Side-chain changes in a nanobody against a DUF3846 protein

A tyrosine in an arginine-bearing loop marks the site studied on the target, a DUF3846 domain-containing protein from Bacillota. The site also includes a short strand and a helix carrying leucine and isoleucine.

Target sequence: MKCLLIRPGQQPEEAVISDDLQSIQRFLGGPVEAIPFSLDWAAILSNANGPFHEEAEPNRVHKGEMIYGPFLVVGAARTRYKSLNAEQMERYKDMFRLDGDGE

Starting nanobody: QVQLVESGGGLVQTGDSLRLSCAASGRPISLYTMGWFRQAPGKERELVAAISSSGDRTYYADFAKGRFTISRDNAKNMLYLRMSSLKPEDTAVYYCAATSPALGLDAPGWYQYWGQGTQVTVSS

Predicted complex (target, then binder):
Amino acid sequence: MKCLLIRPGQQPEEAVISDDLQSIQRFLGGPVEAIPFSLDWAAILSNANGPFHEEAEPNRVHKGEMIYGPFLVVGAARTRYKSLNAEQMERYKDMFRLDGDGE
Amino acid sequence: QVQLVESGGGLVQTGDSLRLSCAASGRPISLYTMGWFRQAPGKERELVAAISSSGDRTYYADFAKGRFTISRDNAKNMLYLRMSSLKPEDTAVYYCAATSPALGLDAPGWYQYWGQGTQVTVSS
Repeated sequence: MKCLLIRPGQQPEEAVISDDLQSIQRFLGGPVEAIPFSLDWAAILSNANGPFHEEAEPNRVHKGEMIYGPFLVVGAARTRYKSLNAEQMERYKDMFRLDGDGE
Repeated sequence: QVQLVESGGGLVQTGDSLRLSCAASGRPISLYTMGWFRQAPGKERELVAAISSSGDRTYYADFAKGRFTISRDNAKNMLYLRMSSLKPEDTAVYYCAATSPALGLDAPGWYQYWGQGTQVTVSS
């Protein structure tokens, strides 16, 4: 599935990853926490264990909460996650863009 | 993180009713979509029923509709499955499961936290 990858300190980048739980858990390094967007069929997938432990790197704030480590933005459907469409891709690139990176 | 323990399984007769319970600890179940799964010998594990974190949405597999009821009590940190009109084909190990409350209500491949299971055996 075509998604957005957001690593700590880096601009959002497009990525392709398998849409199965095991592949996503392996990429994120742990159990998956999904945080849906209220007004769109999309979600953040992050490591559910990320912030509790000594070496998690802070990444972005979303809805007042810090997300630690790399995370994905994926399209969502009723029974599965799927590719982002082109509009969603640009929307979430803008949402998670680092302001200082263009300096 | 969340730990799940099922209880209430046993040997029953065709037509009987049974209530399964799932006690959660470590985290409040209000943080999760919850589901009941079952697995018969030699078969794949299958979703029986699921319930949203607030309890406002439910899902039932076709074989469960009209016979099984999923419910949750977030204050007591408990998930339940009431099974009625039991049949021999309902014989399986039943598992409590939890996942992120996102769009995984009827997405069986996306459940991440599992109990050890409780055996239900329905004799003819």

All structures and outcomes here are model predictions, untested by experiment. Numbering is sequential along each chain, rather than by an antibody scheme. The starting binder engages mainly through CDR3, with its W110 against target L21, I24 and Y81. Each design changes the parent, meaning the best binder so far.

Design 1. The changes are L to F at position 103 and Q to R at position 112. L103 grazes target R78 and Y81, while Q112 lies against L21 and V32 and hydrogen-bonds to Q25 and the V32 backbone. The design ranks worse. It has no reliable pose, but arginine may fit glutamine's hydrogen-bonding site poorly.

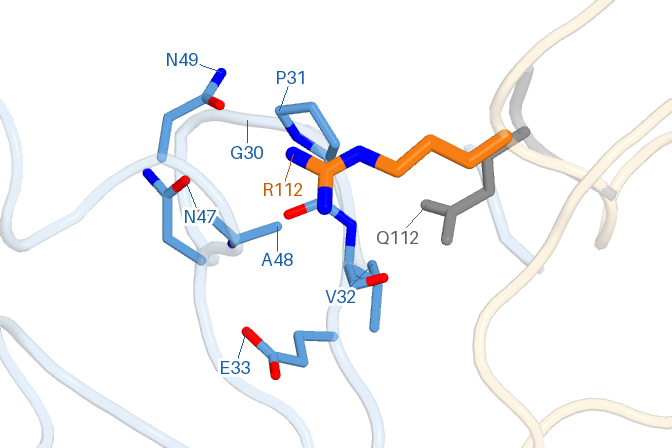
Q to R at position 112, overlaid on the parent's pose, with the old side chain gray, the new orange, and target residues including P31, V32 and E33 blue. The close-ups each come from a single predicted structure, whose polar contacts are dashed; a bond that most other predictions lack is treated as absent in the text.

Design 2. D to E at position 106 accompanies Y to W at position 113. The old residues rest on target T79 and P31, respectively. Predicted affinity increases, and this becomes the parent. W113 reaches target A48 as well as P31, while E106 only skims T79. Binder A102 gains target Y81, and L103 gains T79 and R80, suggesting a better-seated loop, though neither change is isolated.

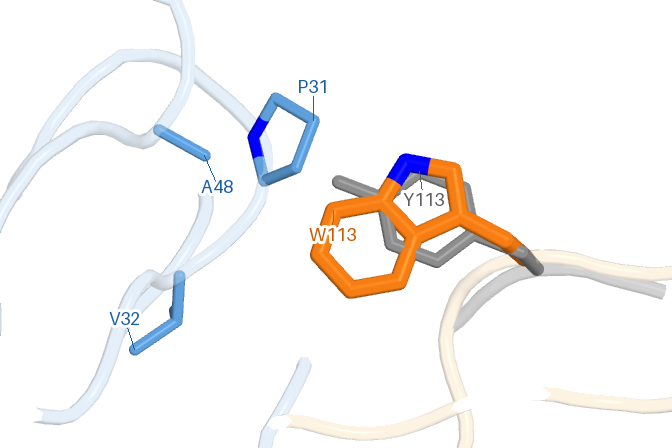
Y to W at position 113, beside target P31, V32 and A48.

Design 3. A to P at position 102 is paired with G to D at position 104. A102 contacts target A34, P36 and Y81, and G104 shares a backbone hydrogen bond with R78. The pair is predicted to diminish binding. That bond disappears, P102 keeps only Y81, and L103 loses target T79. Both changes restrict backbone freedom, which may distort the loop.

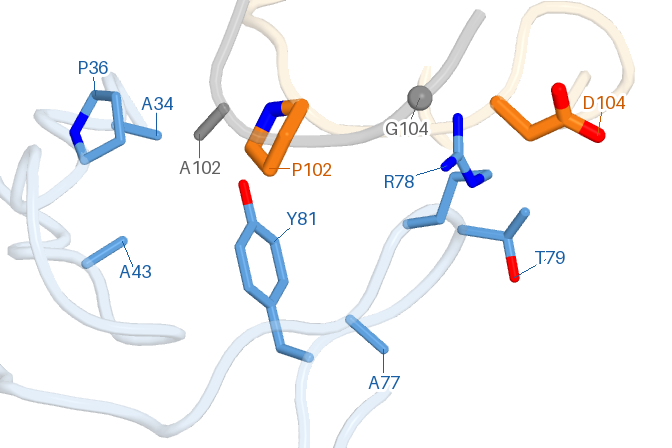
A to P at position 102 and G to D at position 104, near target P36, R78 and Y81.

Design 4. L to P at position 103 replaces a leucine lying against target T79, R80 and Y81. Predicted affinity decreases. Proline keeps those partners, but binder S100 stops packing against target A34, and A102 leaves A34 and P36. The rigid ring probably displaces its neighbours.

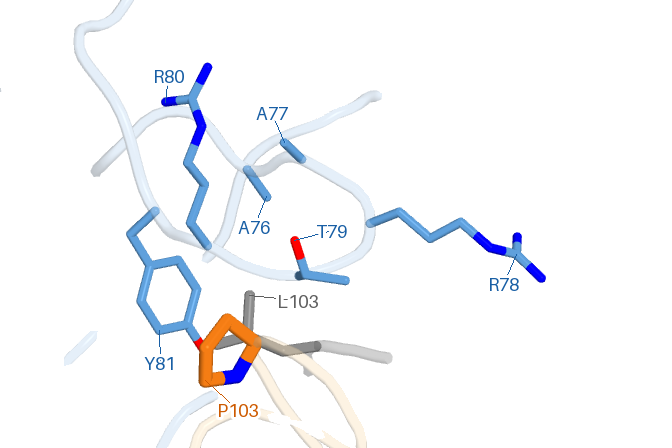
L to P at position 103, beside target T79, R80 and Y81.

Design 5. This design combines R to F at position 27, in CDR1, with P to M at position 101. R27 leans on target F52, and P101 brushes P36. It ranks far worse. With no dependable pose, lost loop rigidity and lost arginine packing are both only possible causes.

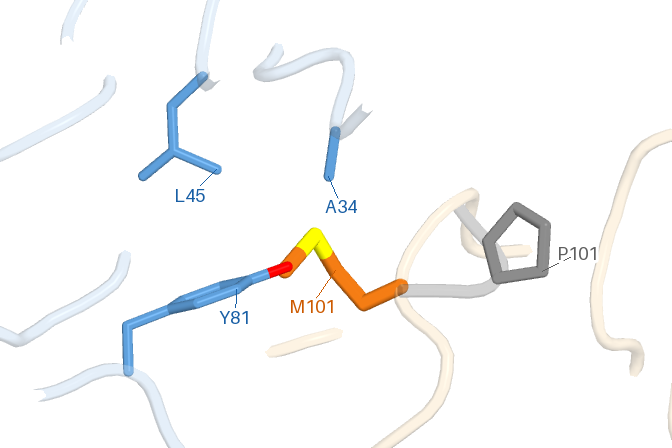
P to M at position 101, overlaid on the parent's pose near target A34, L45 and Y81.

Design 6. The sole change is A to K at position 102, where alanine touches target A34, P36 and Y81. Lysine is predicted to diminish binding. It retains only A34, while binder S100 moves its hydrogen bond from the target's A34 backbone to that of V32. The long, charged side chain seems to push the loop along the strand.

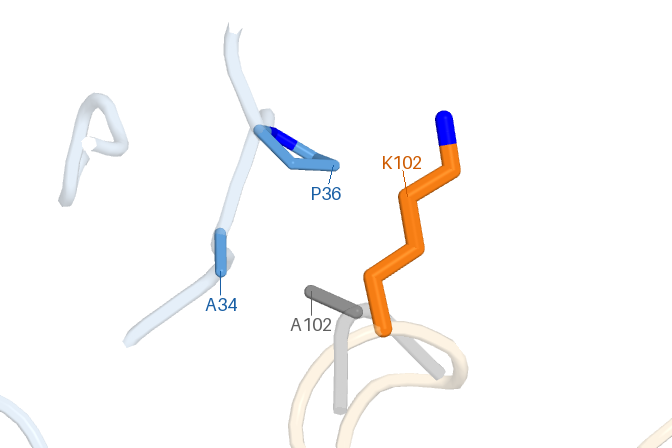
A to K at position 102, near target A34 and P36, with the parent overlaid on the new pose.

Design 7. A to K at position 102 now joins L to K at position 103. Together, the old residues cover target A34, P36 and T79 through Y81. Predicted affinity decreases sharply. No credible pose emerges, plausibly because positive charges replace nonpolar packing near target R78 and R80.

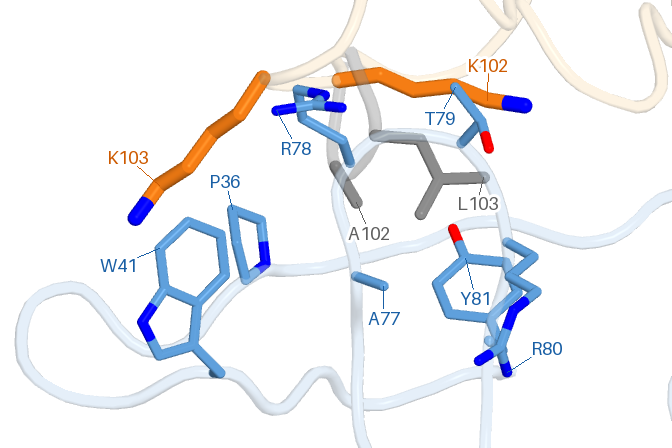
A to K at position 102 and L to K at position 103, overlaid on the parent's pose near target P36, R78 and R80.

Design 8. W to Y at position 110 exchanges a ring that contacts target D20, L21, I24 and Y81. The design ranks better and is carried forward. Y110 lies against target L21, R80 and Y81 and hydrogen-bonds to the backbones of D19 and Y81. Its hydroxyl probably adds polar anchoring while the ring preserves hydrophobic contact.

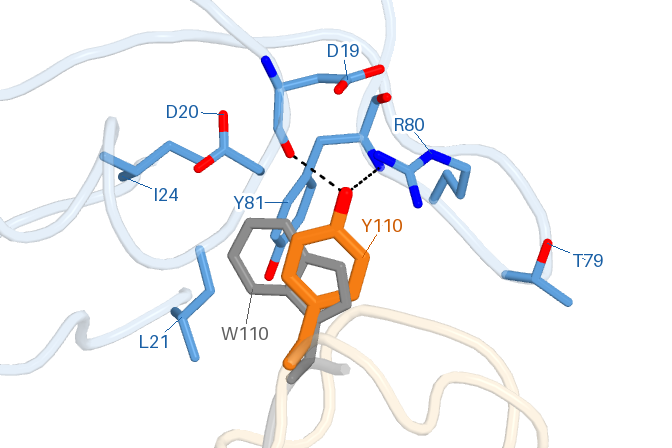
W to Y at position 110, among target D19, L21, R80 and Y81.

Design 9. P to F at position 101 alters a residue in only glancing contact with target P36. The change is predicted to diminish binding greatly. The binder cannot be placed reliably, suggesting that proline shapes CDR3 or that bulky replacements lack room.

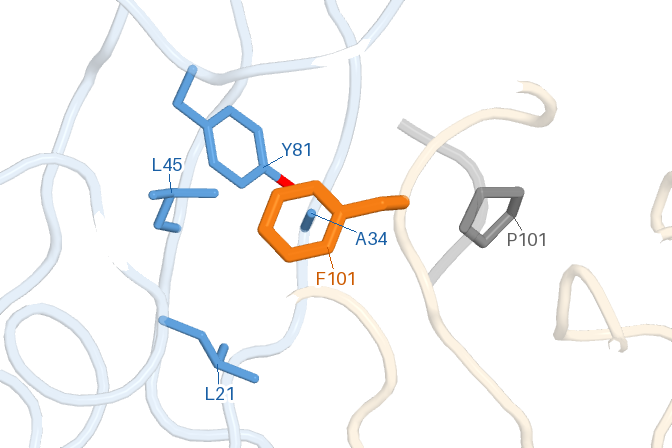
P to F at position 101, overlaid on the parent's pose near target L21, A34 and Y81.

Design 10. The changes are T to N at position 33, in CDR1, and G to S at position 104. Binder T33 has no consistent target partner, and G104 bonds backbone to backbone with target R78. The design ranks worse. Serine keeps that bond and adds packing and another hydrogen bond to R78, while binder Q1 bonds to target N49. These gains do not explain the decline.

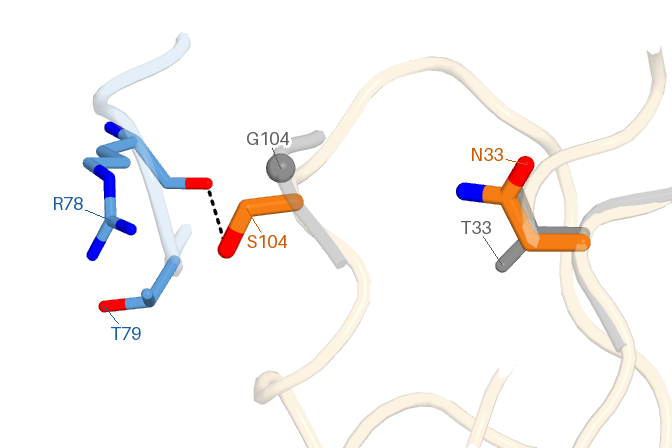
T to N at position 33 and G to S at position 104, with target R78 and T79.

Design 11. W to Y at position 113 restores the starting residue where tryptophan touches target P31 and A48. Predicted affinity is essentially unchanged, and the parent keeps W113. Tyrosine contacts only P31, so A48 appears dispensable, hinting that E106 mattered in design 2.

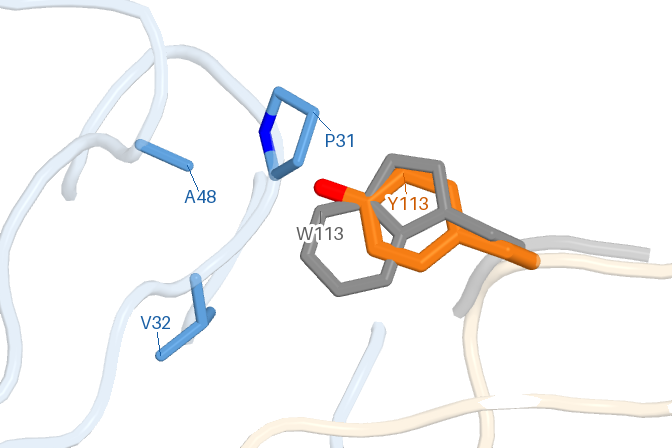
W to Y at position 113, beside target P31, V32 and A48.

Design 12. G to S at position 104 comes with P to K at position 108. G104 makes its backbone bond to target R78, whereas P108 has no lasting target contact. The pair is predicted to boost binding, and both changes are kept. S104 again adds packing and a hydrogen bond to the R78 backbone, while K108 finds no stable partner. The contrast with design 10 probably reflects the accompanying changes, so serine cannot take sole credit.

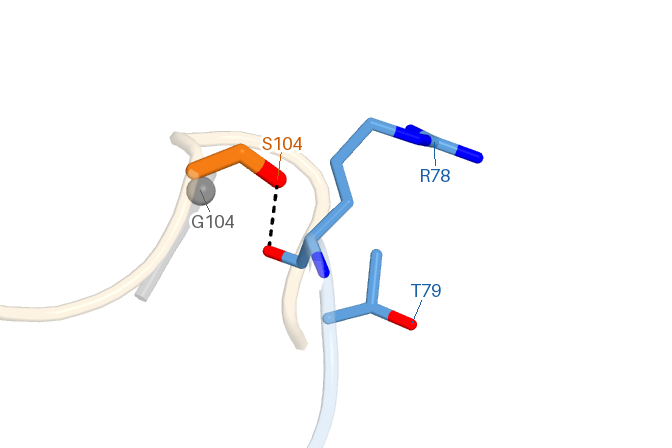
G to S at position 104, beside target R78 and T79.

Design 13. S to N at position 100 is combined with L to P at position 103. S100 sits against target A34 and hydrogen-bonds to its backbone, and L103 contacts R80 and Y81. Predicted affinity decreases. N100 only skims the strand, A102 loses target P36, and S104 loses its backbone-to-backbone bond with R78. Despite new contacts from P101 and P103, the loop appears less well seated.

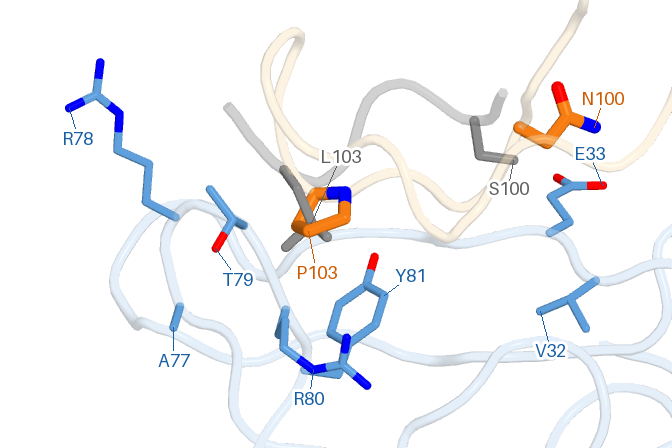
S to N at position 100 and L to P at position 103, near target V32, R80 and Y81.

Design 14. Y to W at position 110 accompanies Y to W at position 111. Y110 bonds to the target's D19 and Y81 backbones, while Y111 grazes L21. The result ranks far worse. W110 contacts target L21, I24, V32 and Y81 without either hydrogen bond, and W111 remains peripheral. Losing the Y110 hydroxyl is a likely cause, given design 8, although W111 may contribute.

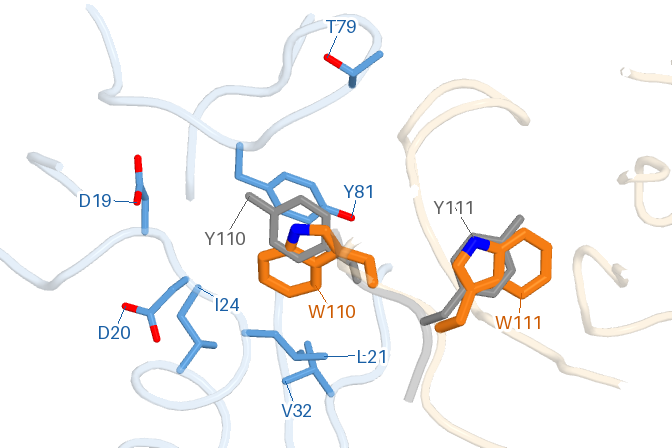
Y to W at positions 110 and 111, near target D19, L21 and Y81.

Design 15. The changes are L to F at position 103 and E to D at position 106. In this parent, L103 rests on target R80 and Y81, and E106 forms a salt bridge with R78. A large decrease in predicted affinity follows. The pose is uncertain, but phenylalanine may crowd the target loop, and the shorter aspartate may not reach R78.

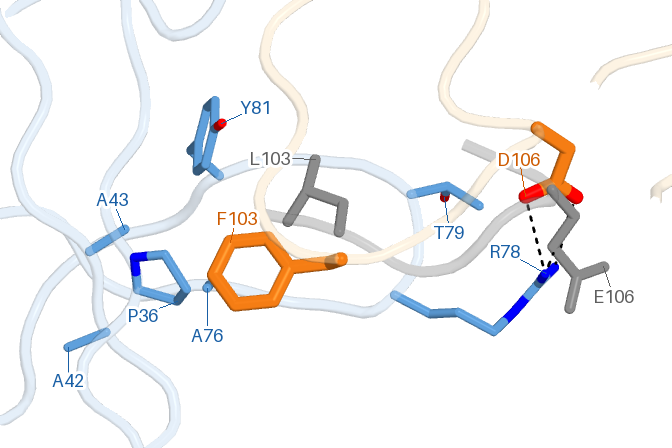
L to F at position 103 and E to D at position 106, near target R78, T79 and Y81.

Design 16. A to V at position 102 is paired with S to Q at position 104. A102 touches target P36, and S104 bonds to R78 through both backbone and side chain. This design ranks worse. Valine adds target A34, and L103 and E106 gain T79, but glutamine lacks serine's side-chain bond. The extra packing may not offset that loss or the added bulk.

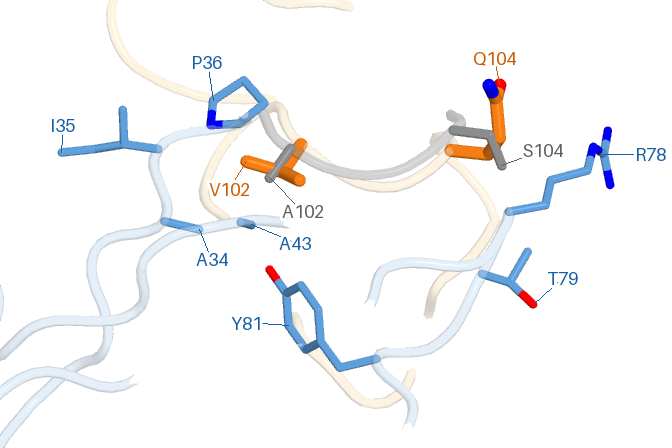
A to V at position 102 and S to Q at position 104, near target A34, P36 and R78.

Design 17. P to S at position 28 alters a CDR1 residue with no persistent target contact. The ranking is about level, and the parent stands. Serine likewise finds no partner, which probably explains the indifference.

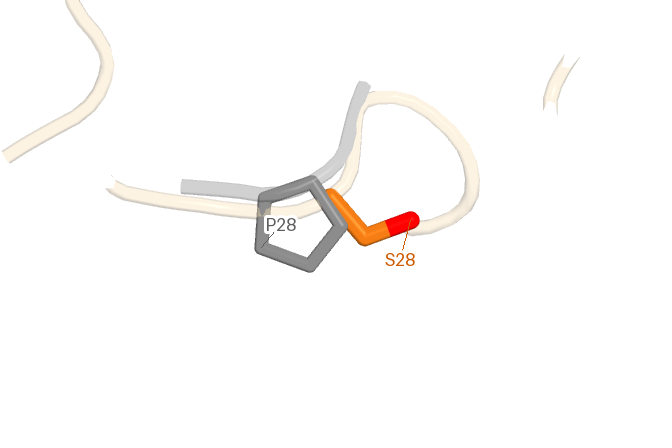
P to S at position 28, with no target residue close enough to draw.

Design 12 is the best overall and ranks far better than the start, with a moderately confident predicted interface. It carries G to S at position 104, D to E at position 106, P to K at position 108, W to Y at position 110 and Y to W at position 113.

Final nanobody: QVQLVESGGGLVQTGDSLRLSCAASGRPISLYTMGWFRQAPGKERELVAAISSSGDRTYYADFAKGRFTISRDNAKNMLYLRMSSLKPEDTAVYYCAATSPALSLEAKGYYQWWGQGTQVTVSS

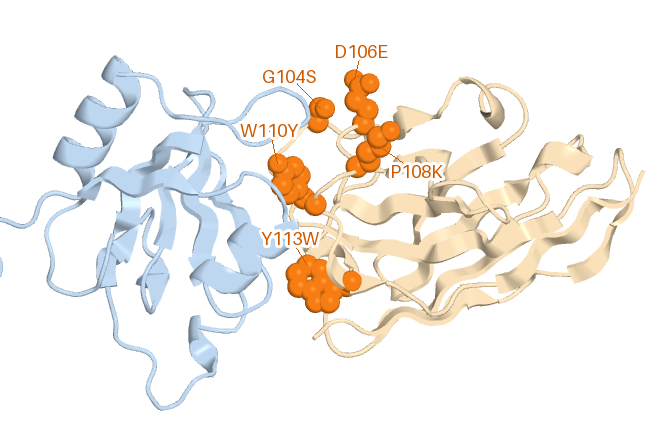
The final complex, with the target pale blue, the binder pale orange and side chains that differ from the start as orange spheres.

The predictions favor a CDR3 that combines compact packing with hydrogen bonds to the target backbone. The clearest preference is tyrosine at binder position 110, bonding to target D19 and Y81. Small residues at positions 100 and 102 suit target A34 and P36, and leucine at 103 suits R80 and Y81. Serine at 104 and glutamate at 106 engage target R78, and glutamine at 112 bonds to Q25 and V32, although none of these was varied alone. Either tyrosine or tryptophan at 113 covers target P31.

The predictions disfavor bulky replacements for binder P101, lysine at 102 and proline at 103. Phenylalanine or lysine at 103 also fares poorly, though each was tried only alongside another change.